# Reading an antibody interface on papillomavirus E6

A lysine projects from a helix of papillomavirus protein E6, bringing a positive charge to a surface rich in aromatic side chains. That helix and its neighbouring loops form the site for this antibody Fv. All structures and binding effects here are computed predictions, with no experiments behind them.

Target sequence: MELPLRFPKTIAEYARTLAIAFDAAVVRCKFCFNALNYLDLSNFDAKHLQLIWRDLRVFGVCGSCLKDSAKFEITHYYSHSELPVELHRQGKLVKLKVRCVLCYRILSYAEKLQLIAEQRLVHYVRNSWRALCKFCKQK

Starting Fv: VH: QVQLVQSGAEVKKPGASVKVSCKASGYTFTNYYIHWVRQAPGQGLEWMGWIDPKTGDTNFAQIFQGRVTLTRDTSISTAYMDLNRLKSDDTAVYYCARTERFGFPDYHYGMDVWGAGTTVTVSS VL: DIQMTQSPSSLSASVGDRVTITCQASQDIYDFLNWYQQQPGKAPKLLIYDADNLETGVPSRFSGSGSGTDFTFTISSLQPEDIGTYYCQQNFANFTFGGGTKLEIK

Modelled complex:
Amino acid sequence: MELPLRFPKTIAEYARTLAIAFDAAVVRCKFCFNALNYLDLSNFDAKHLQLIWRDLRVFGVCGSCLKDSAKFEITHYYSHSELPVELHRQGKLVKLKVRCVLCYRILSYAEKLQLIAEQRLVHYVRNSWRALCKFCKQK
Amino acid sequence: QVQLVQSGAEVKKPGASVKVSCKASGYTFTNYYIHWVRQAPGQGLEWMGWIDPKTGDTNFAQIFQGRVTLTRDTSISTAYMDLNRLKSDDTAVYYCARTERFGFPDYHYGMDVWGAGTTVTVSS
Amino acid sequence: DIQMTQSPSSLSASVGDRVTITCQASQDIYDFLNWYQQQPGKAPKLLIYDADNLETGVPSRFSGSGSGTDFTFTISSLQPEDIGTYYCQQNFANFTFGGGTKLEIK
Repeated sequence: MELPLRFPKTIAEYARTLAIAFDAAVVRCKFCFNALNYLDLSNFDAKHLQLIWRDLRVFGVCGSCLKDSAKFEITHYYSHSELPVELHRQGKLVKLKVRCVLCYRILSYAEKLQLIAEQRLVHYVRNSWRALCKFCKQK
Repeated sequence: QVQLVQSGAEVKKPGASVKVSCKASGYTFTNYYIHWVRQAPGQGLEWMGWIDPKTGDTNFAQIFQGRVTLTRDTSISTAYMDLNRLKSDDTAVYYCARTERFGFPDYHYGMDVWGAGTTVTVSS
Repeated sequence: DIQMTQSPSSLSASVGDRVTITCQASQDIYDFLNWYQQQPGKAPKLLIYDADNLETGVPSRFSGSGSGTDFTFTISSLQPEDIGTYYCQQNFANFTFGGGTKLEIK
């Protein structure tokens, strides 16, 4: 009995499905339509993003358009902010996926603890949490 | 060439409603959000809300929730602002302005083009 | 909502002076801040976006700086046509304008 065909959700899965090397995958950005370079391909999967399929065509998001999208979402879909200690006390902060408000990178557990130590707000945006990551903090 | 042209001045009584139009030209209407900003006499600027002309999605400042309706007609590149249950302190100049929706690198959400404003006077 | 405190509320300066206007946000807004000029009887005009980027066609005597909660707008050498009211505006969480700074020329 054959399993049903499923669309790949990651660049790695897409490359495996096509039986090609990861760096040979050709995936276009949904927004600018440029091909993702190797750093874009690697960062897409590292950030746990999912491929978009339209009419059997595959799309990802390049690094610059991802930053533009993160800015767009915070500006237009901001709900509220909380102190991270409140989420931590409820046992939520450890388990929650928190993305960077500027670059969309997923914050590590250590970065979440740093938010508590520095009393930096976390923001609820489009049904997910955002905060400043260590790399964007230095910029 | 790029411009937003607003409808003419309105005089209303308390409790009435007003509908102000904002017609876009010189650019692709569905590529930019339309914002509404008002300014009472001698006062500063007050953001009211935005509409995404492509989807019809809207968002409002909390103080205008339930009193403001934003709509558009993409066939004539026109946005509309309806304000109901008018009070005397709604007397103001009402501006429309645009911000980018999507486009080229280095997006920003500054309001780069403004209409000339529509004076709405609410008096008994 | 995020409160924007702008100061001074008014000032008077001579042509050629350096003018500085400040804006303070009630919470961290990163670089999500814009500056507008409104000349008497006119609609506002965008001068600076994202704290420090000059809008196309705006003279280089205008500049912005800051991040987080404290922002500064500067006119390096005041010109007669710079009369008007200047507004900061945050766009991190919705859109909120500062109270404005009325600039008069002696």

Numbering runs sequentially along each chain. Antibody residues are marked heavy-chain or light-chain, and unmarked residues belong to E6.

At the start, that lysine, Lys71, forms a salt bridge with light-chain Asp50. The heavy chain covers Phe31, Phe72 and His76, while light-chain aromatics cover Ile74, Tyr78, Val101 and His123. Each variant is compared with the parent sequence, meaning the best design up to that point.

## CDR-H3 and the light-chain aromatics

Relative to the parent sequence, heavy-chain Glu100Asp with Phe102Leu makes the Fv a better predicted binder. Heavy-chain Glu100 has no stable contact, and the aspartate only grazes His76. The old phenylalanine packs against Phe31, whereas the leucine also reaches Ser69 and Phe72, perhaps because a branched side chain fits better there than a flat ring. Lys71 gains a salt bridge to light-chain Asp31 and loses its packing with heavy-chain Tyr109. The mutations share the credit, and both carry forward.

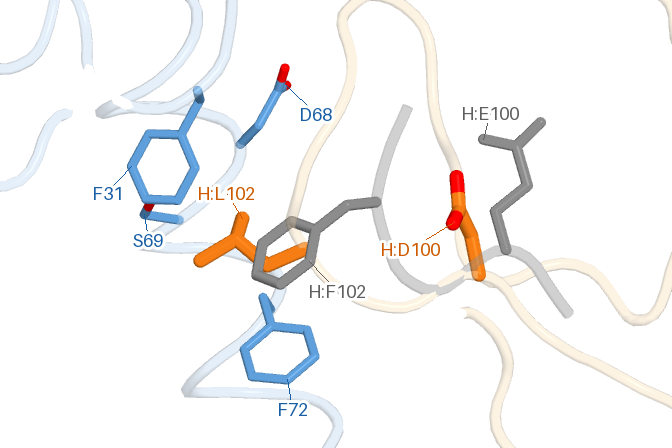
Heavy-chain Glu100Asp and Phe102Leu near Phe31, Asp68, Ser69 and Phe72, with old side chains gray, new ones orange and target residues blue. The close-ups each come from a single predicted structure, whose polar contacts are dashed; the text counts only contacts that most of the models share.

Next is light-chain Tyr30Trp with Phe92Leu, which is predicted to bind far more loosely than the parent. Light-chain Tyr30 packs on Val101, His123 and Leu132 and hydrogen-bonds to His123, while light-chain Phe92 covers Ile74, Tyr78, Val101 and His123. The variant cannot be placed reliably on E6, so its contacts are unknown. Tryptophan adds bulk and lacks the hydroxyl, and leucine offers less surface, so either could upset this patch. The pair is dropped.

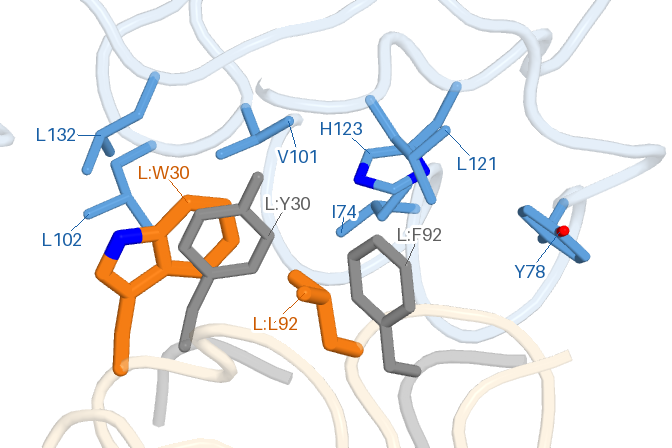
Light-chain Tyr30Trp and Phe92Leu with Ile74, Tyr78, Val101, His123 and Leu132.

Applied to the parent, heavy-chain His108Ser favors binding in the model. Neither side chain makes a lasting contact with E6, so the effect is probably indirect, with the smaller residue letting CDR-H3 settle differently. Neighbouring heavy-chain Tyr109 leaves Phe72 and His76, packs on Lys71 and hydrogen-bonds to Asp68. Light-chain Phe32 picks up Val101, while light-chain Asn91 loses its side-chain hydrogen bond to Thr75. The serine is kept.

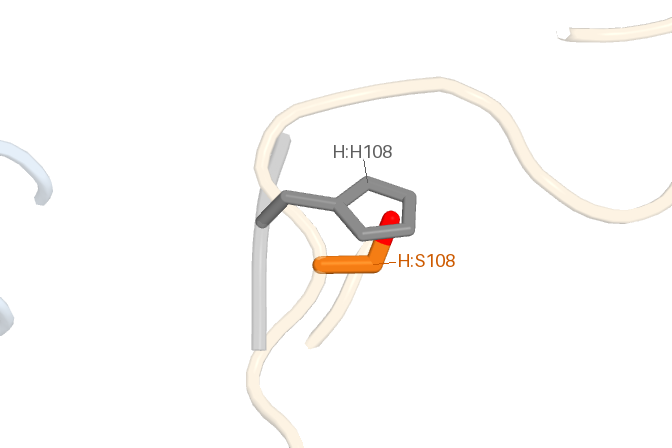
Heavy-chain His108Ser, with no target residue close enough to draw.

Incorporating light-chain Phe32Gln is expected to reduce affinity sharply. The phenylalanine lies against Lys71, Ile74 and Val101. Glutamine keeps Lys71 and adds a hydrogen bond to Thr75, but gives up the two hydrophobic residues. The hydrogen bonds from heavy-chain Tyr109 to Asp68 and from light-chain Tyr30 to His123 also disappear. A new polar contact apparently cannot replace the ring's nonpolar packing, and the phenylalanine stays.

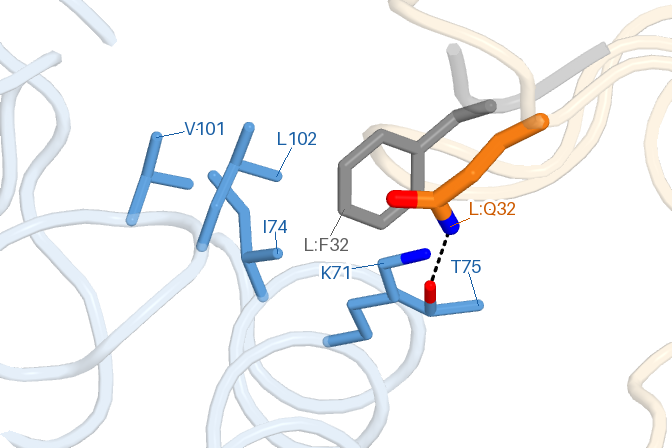
Light-chain Phe32Gln among Lys71, Ile74, Thr75, Val101 and Leu102.

The light-chain Phe92Asp variant shows much poorer predicted binding. The parent's ring sits on Ile74, Tyr78 and His123, and with aspartate the model finds no trustworthy binding mode. The likely cost is twofold: the packing is lost, and a carboxylate would have to shed water to enter a largely nonpolar patch. The parent is unchanged.

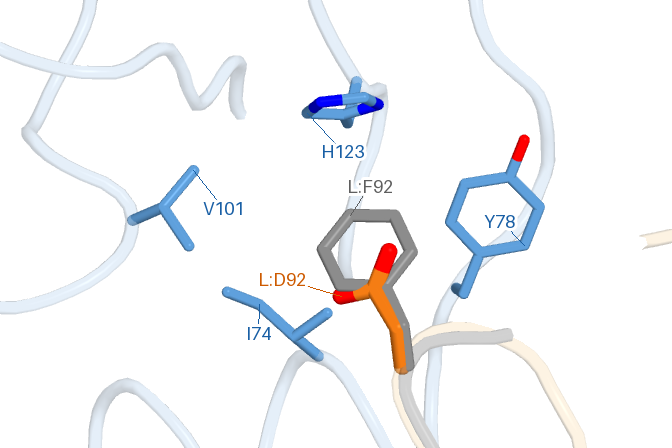
Light-chain Phe92Asp, with the variant laid onto the earlier design's pose beside Ile74, Tyr78, Val101 and His123.

## Around Thr75, His76 and the CDR-H3 tip

Heavy-chain Tyr33Phe with light-chain Phe95Tyr renders the modelled Fv stickier toward E6. One hydroxyl is removed and another added. The heavy-chain ring packs on Phe72 and His76 either way. Light-chain Tyr95 keeps the packing on Thr75 and adds a hydrogen bond to His76, and heavy-chain Tyr109 gains one to the Asp68 backbone. The His76 bond is an attractive explanation because it costs no packing, though it is not tested alone. Both mutations join the parent.

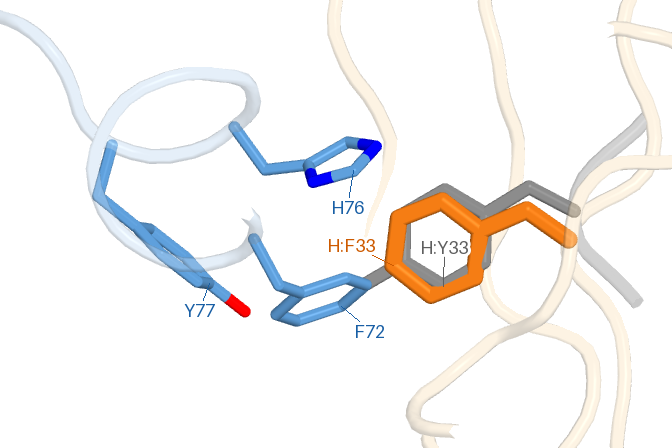
Heavy-chain Tyr33Phe beside Phe72, His76 and Tyr77.

Compared with this parent, heavy-chain Gly103Asp gives a roughly equivalent predicted binder. The glycine just brushes Phe31, and the aspartate finds no consistent partner. A charge is presumably tolerated here because it can remain in water. The mutation is not adopted.

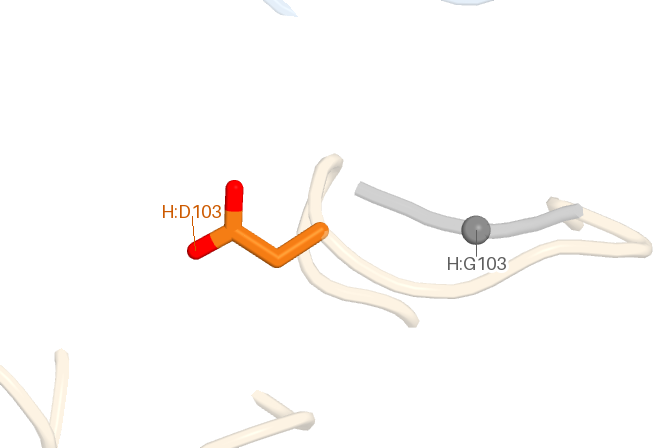
Heavy-chain Gly103Asp, with the old binder laid onto the new pose and no target residue near enough to show.

Light-chain Asn91Tyr with Ala93Val comes out probably looser than the parent in the prediction. The tyrosine retains the backbone hydrogen bond to Thr75 and adds packing there, and the valine rests on Tyr78 as the alanine does. However, light-chain Asn94 loses its backbone-to-backbone hydrogen bond with Thr75, and light-chain Tyr95 loses its bond to His76. The added bulk may push CDR-L3 out of alignment with the helix. Neither mutation is kept.

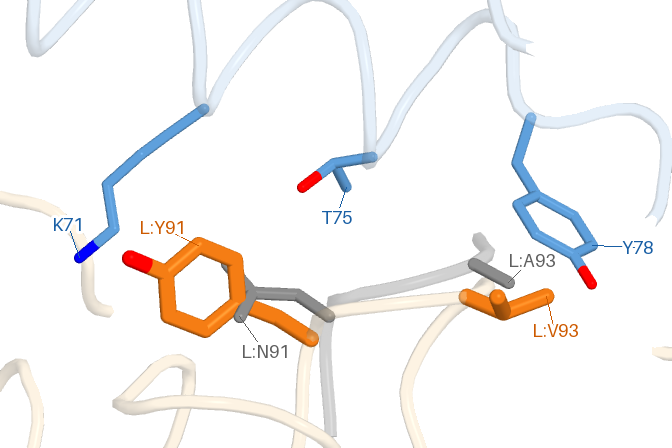
Light-chain Asn91Tyr and Ala93Val near Lys71, Thr75 and Tyr78.

Made together, heavy-chain Leu102Asn and Gly103Ala are computed to disfavor binding. The leucine's packing on Phe31, Ser69 and Phe72 vanishes with asparagine, which is similar in size but polar. The alanine touches Asp68, where the glycine only skims Phe31, and heavy-chain Tyr109 loses its bond to the Asp68 backbone. Lost hydrophobic contact is the likelier cause, although the alanine may contribute. The parent stands.

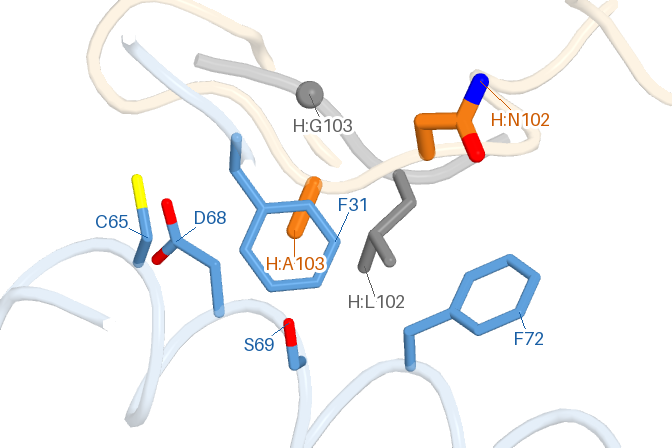
Heavy-chain Leu102Asn and Gly103Ala with Phe31, Cys65, Asp68, Ser69 and Phe72.

## Lys71 and the rings along its helix

Introducing light-chain Asp31Ser with Phe92Leu is predicted to leave affinity about the same. The serine gives up the salt bridge and hardly reaches Lys71. The leucine keeps Ile74, loses Tyr78 and His123, and makes a backbone-to-backbone hydrogen bond with Thr75. New packing of light-chain Gln27 on Leu121 and light-chain Phe32 on Leu102 may compensate. Since leucine is tolerated here, light-chain Tyr30Trp becomes the stronger suspect in the earlier pair, though the backgrounds differ. Neither mutation carries forward.

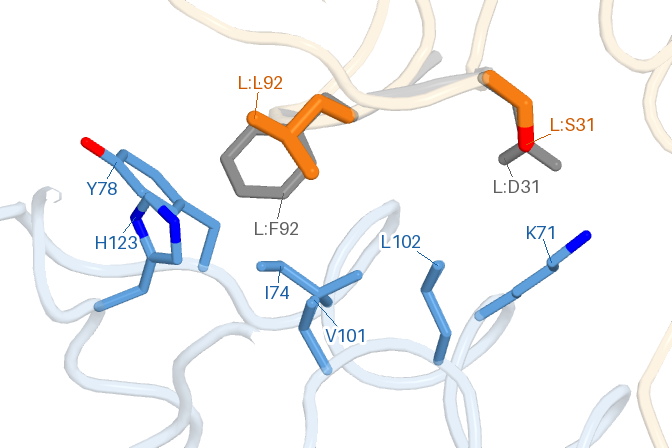
Light-chain Asp31Ser and Phe92Leu with Lys71, Ile74, Tyr78 and His123.

The variant combining heavy-chain Trp50Thr and light-chain Asp31Val shows far poorer computed binding. In the parent, the tryptophan packs on His76 and the aspartate pairs with Lys71. The variant yields no dependable complex to inspect. Losing that salt bridge is tolerated in the serine variant, which points toward the missing indole, but valine could be harmful in its own way. Both are discarded.

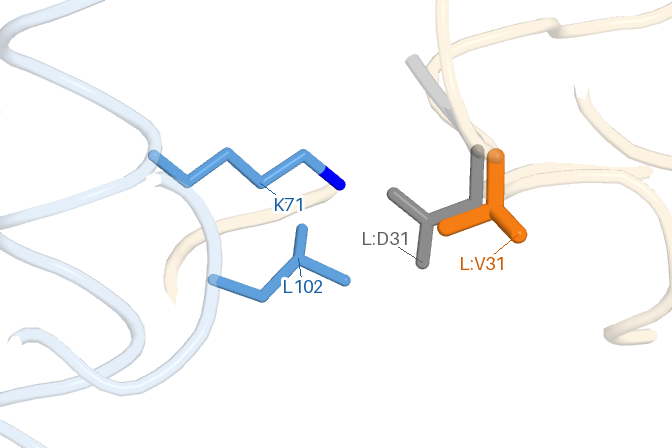
Light-chain Asp31Val near Lys71 and Leu102.

Heavy-chain Phe33Ala with Leu102Phe leaves the Fv much less sticky in the model. Alanine is too short to keep the ring's contacts with Phe72 and His76. The restored heavy-chain Phe102 touches Phe31, Ser69 and Phe72 just as the leucine does, and light-chain Phe32 gains Leu102. The gap left by the alanine is therefore the more plausible cause, although this variant does not isolate it. The parent is retained.

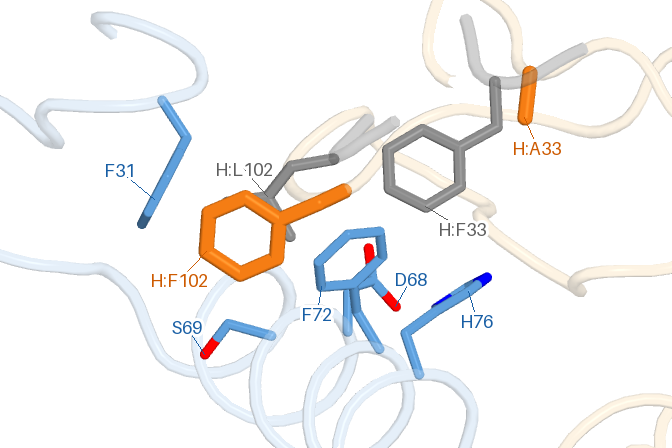
Heavy-chain Phe33Ala and Leu102Phe with Phe31, Ser69, Phe72 and His76.

Relative to the parent, heavy-chain Phe33Tyr with Gly103Ser makes a better predicted binder. The returning tyrosine packs on Phe72 and His76 like the phenylalanine, and the serine has no persistent contact, not even the glycine's slight touch on Phe31. Next door, heavy-chain Phe104 gains packing on Cys65 and Asp68, while heavy-chain Leu102 leaves Phe31 and heavy-chain Tyr109 loses its bond to the Asp68 backbone. Serine may reshape the loop, but its effect cannot be separated from the tyrosine's. Both carry forward.

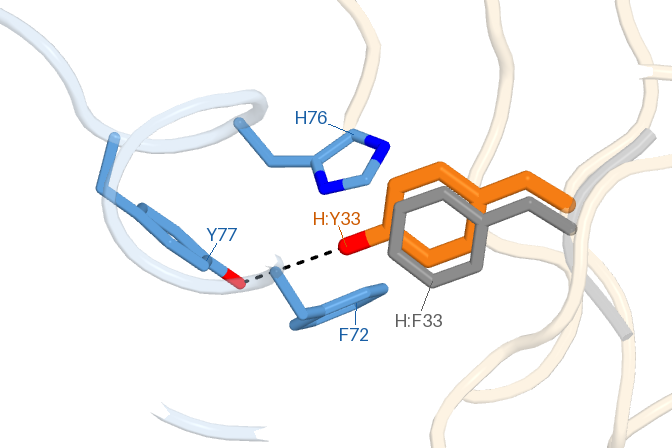
Heavy-chain Phe33Tyr beside Phe72, His76 and Tyr77.

Light-chain Asn91Glu is probably indistinguishable from the parent in predicted binding. The glutamate preserves the backbone hydrogen bond to Thr75, packs on Lys71 and forms a salt bridge with it. Meanwhile, light-chain Asp31 loses its bridge to Lys71, and light-chain Asp28 loses its bridge to Arg120. The new ion pair seems to replace existing ones rather than add to them, and the asparagine stays.

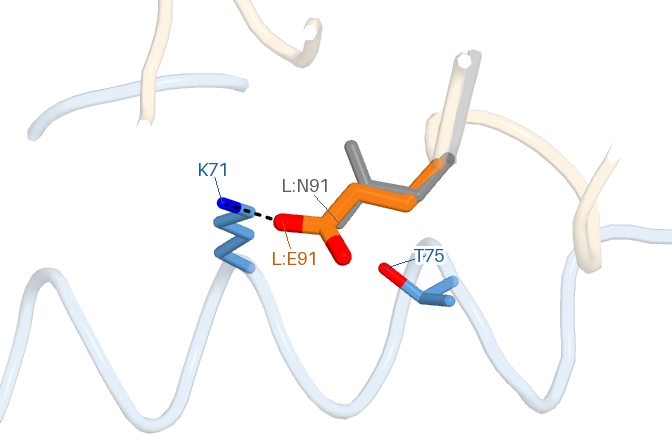
Light-chain Asn91Glu next to Lys71 and Thr75.

## The interface as a whole

The best design carries heavy-chain Glu100Asp, Phe102Leu, Gly103Ser and His108Ser, plus light-chain Phe95Tyr. It is predicted to bind far better than the starting Fv, with a confidently modelled interface.

Final Fv: VH: QVQLVQSGAEVKKPGASVKVSCKASGYTFTNYYIHWVRQAPGQGLEWMGWIDPKTGDTNFAQIFQGRVTLTRDTSISTAYMDLNRLKSDDTAVYYCARTDRLSFPDYSYGMDVWGAGTTVTVSS VL: DIQMTQSPSSLSASVGDRVTITCQASQDIYDFLNWYQQQPGKAPKLLIYDADNLETGVPSRFSGSGSGTDFTFTISSLQPEDIGTYYCQQNFANYTFGGGTKLEIK

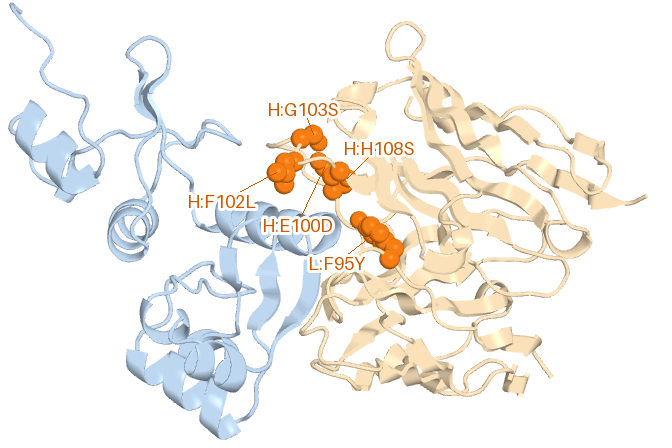
The final complex, with E6 pale blue, the Fv pale orange and side chains that differ from the start as orange spheres.

The predictions favor nonpolar coverage of the helix and the loops beside it. The clearest cases are light-chain Phe32 against Lys71, Ile74 and Val101, and a hydrophobic residue at light-chain 92, where phenylalanine is retained and leucine appears acceptable. Paired mutations also support an aromatic ring at heavy-chain 33, heavy-chain Trp50 on His76, heavy-chain Leu102 on Phe72, and light-chain Tyr30 and Tyr95 hydrogen-bonding to His123 and His76.

In CDR-H3, the models favor serine at heavy-chain 108 and, less certainly, at heavy-chain 103, apparently for how they position their aromatic neighbours near Cys65 and Asp68. Light-chain Asp31 and Asp50 already pair with Lys71, and another acid brings no predicted gain. The changes to avoid are polar or charged replacements in the hydrophobic patches, small residues in place of the rings on His76, and extra bulk at light-chain 30 or at light-chain 91 and 93 together.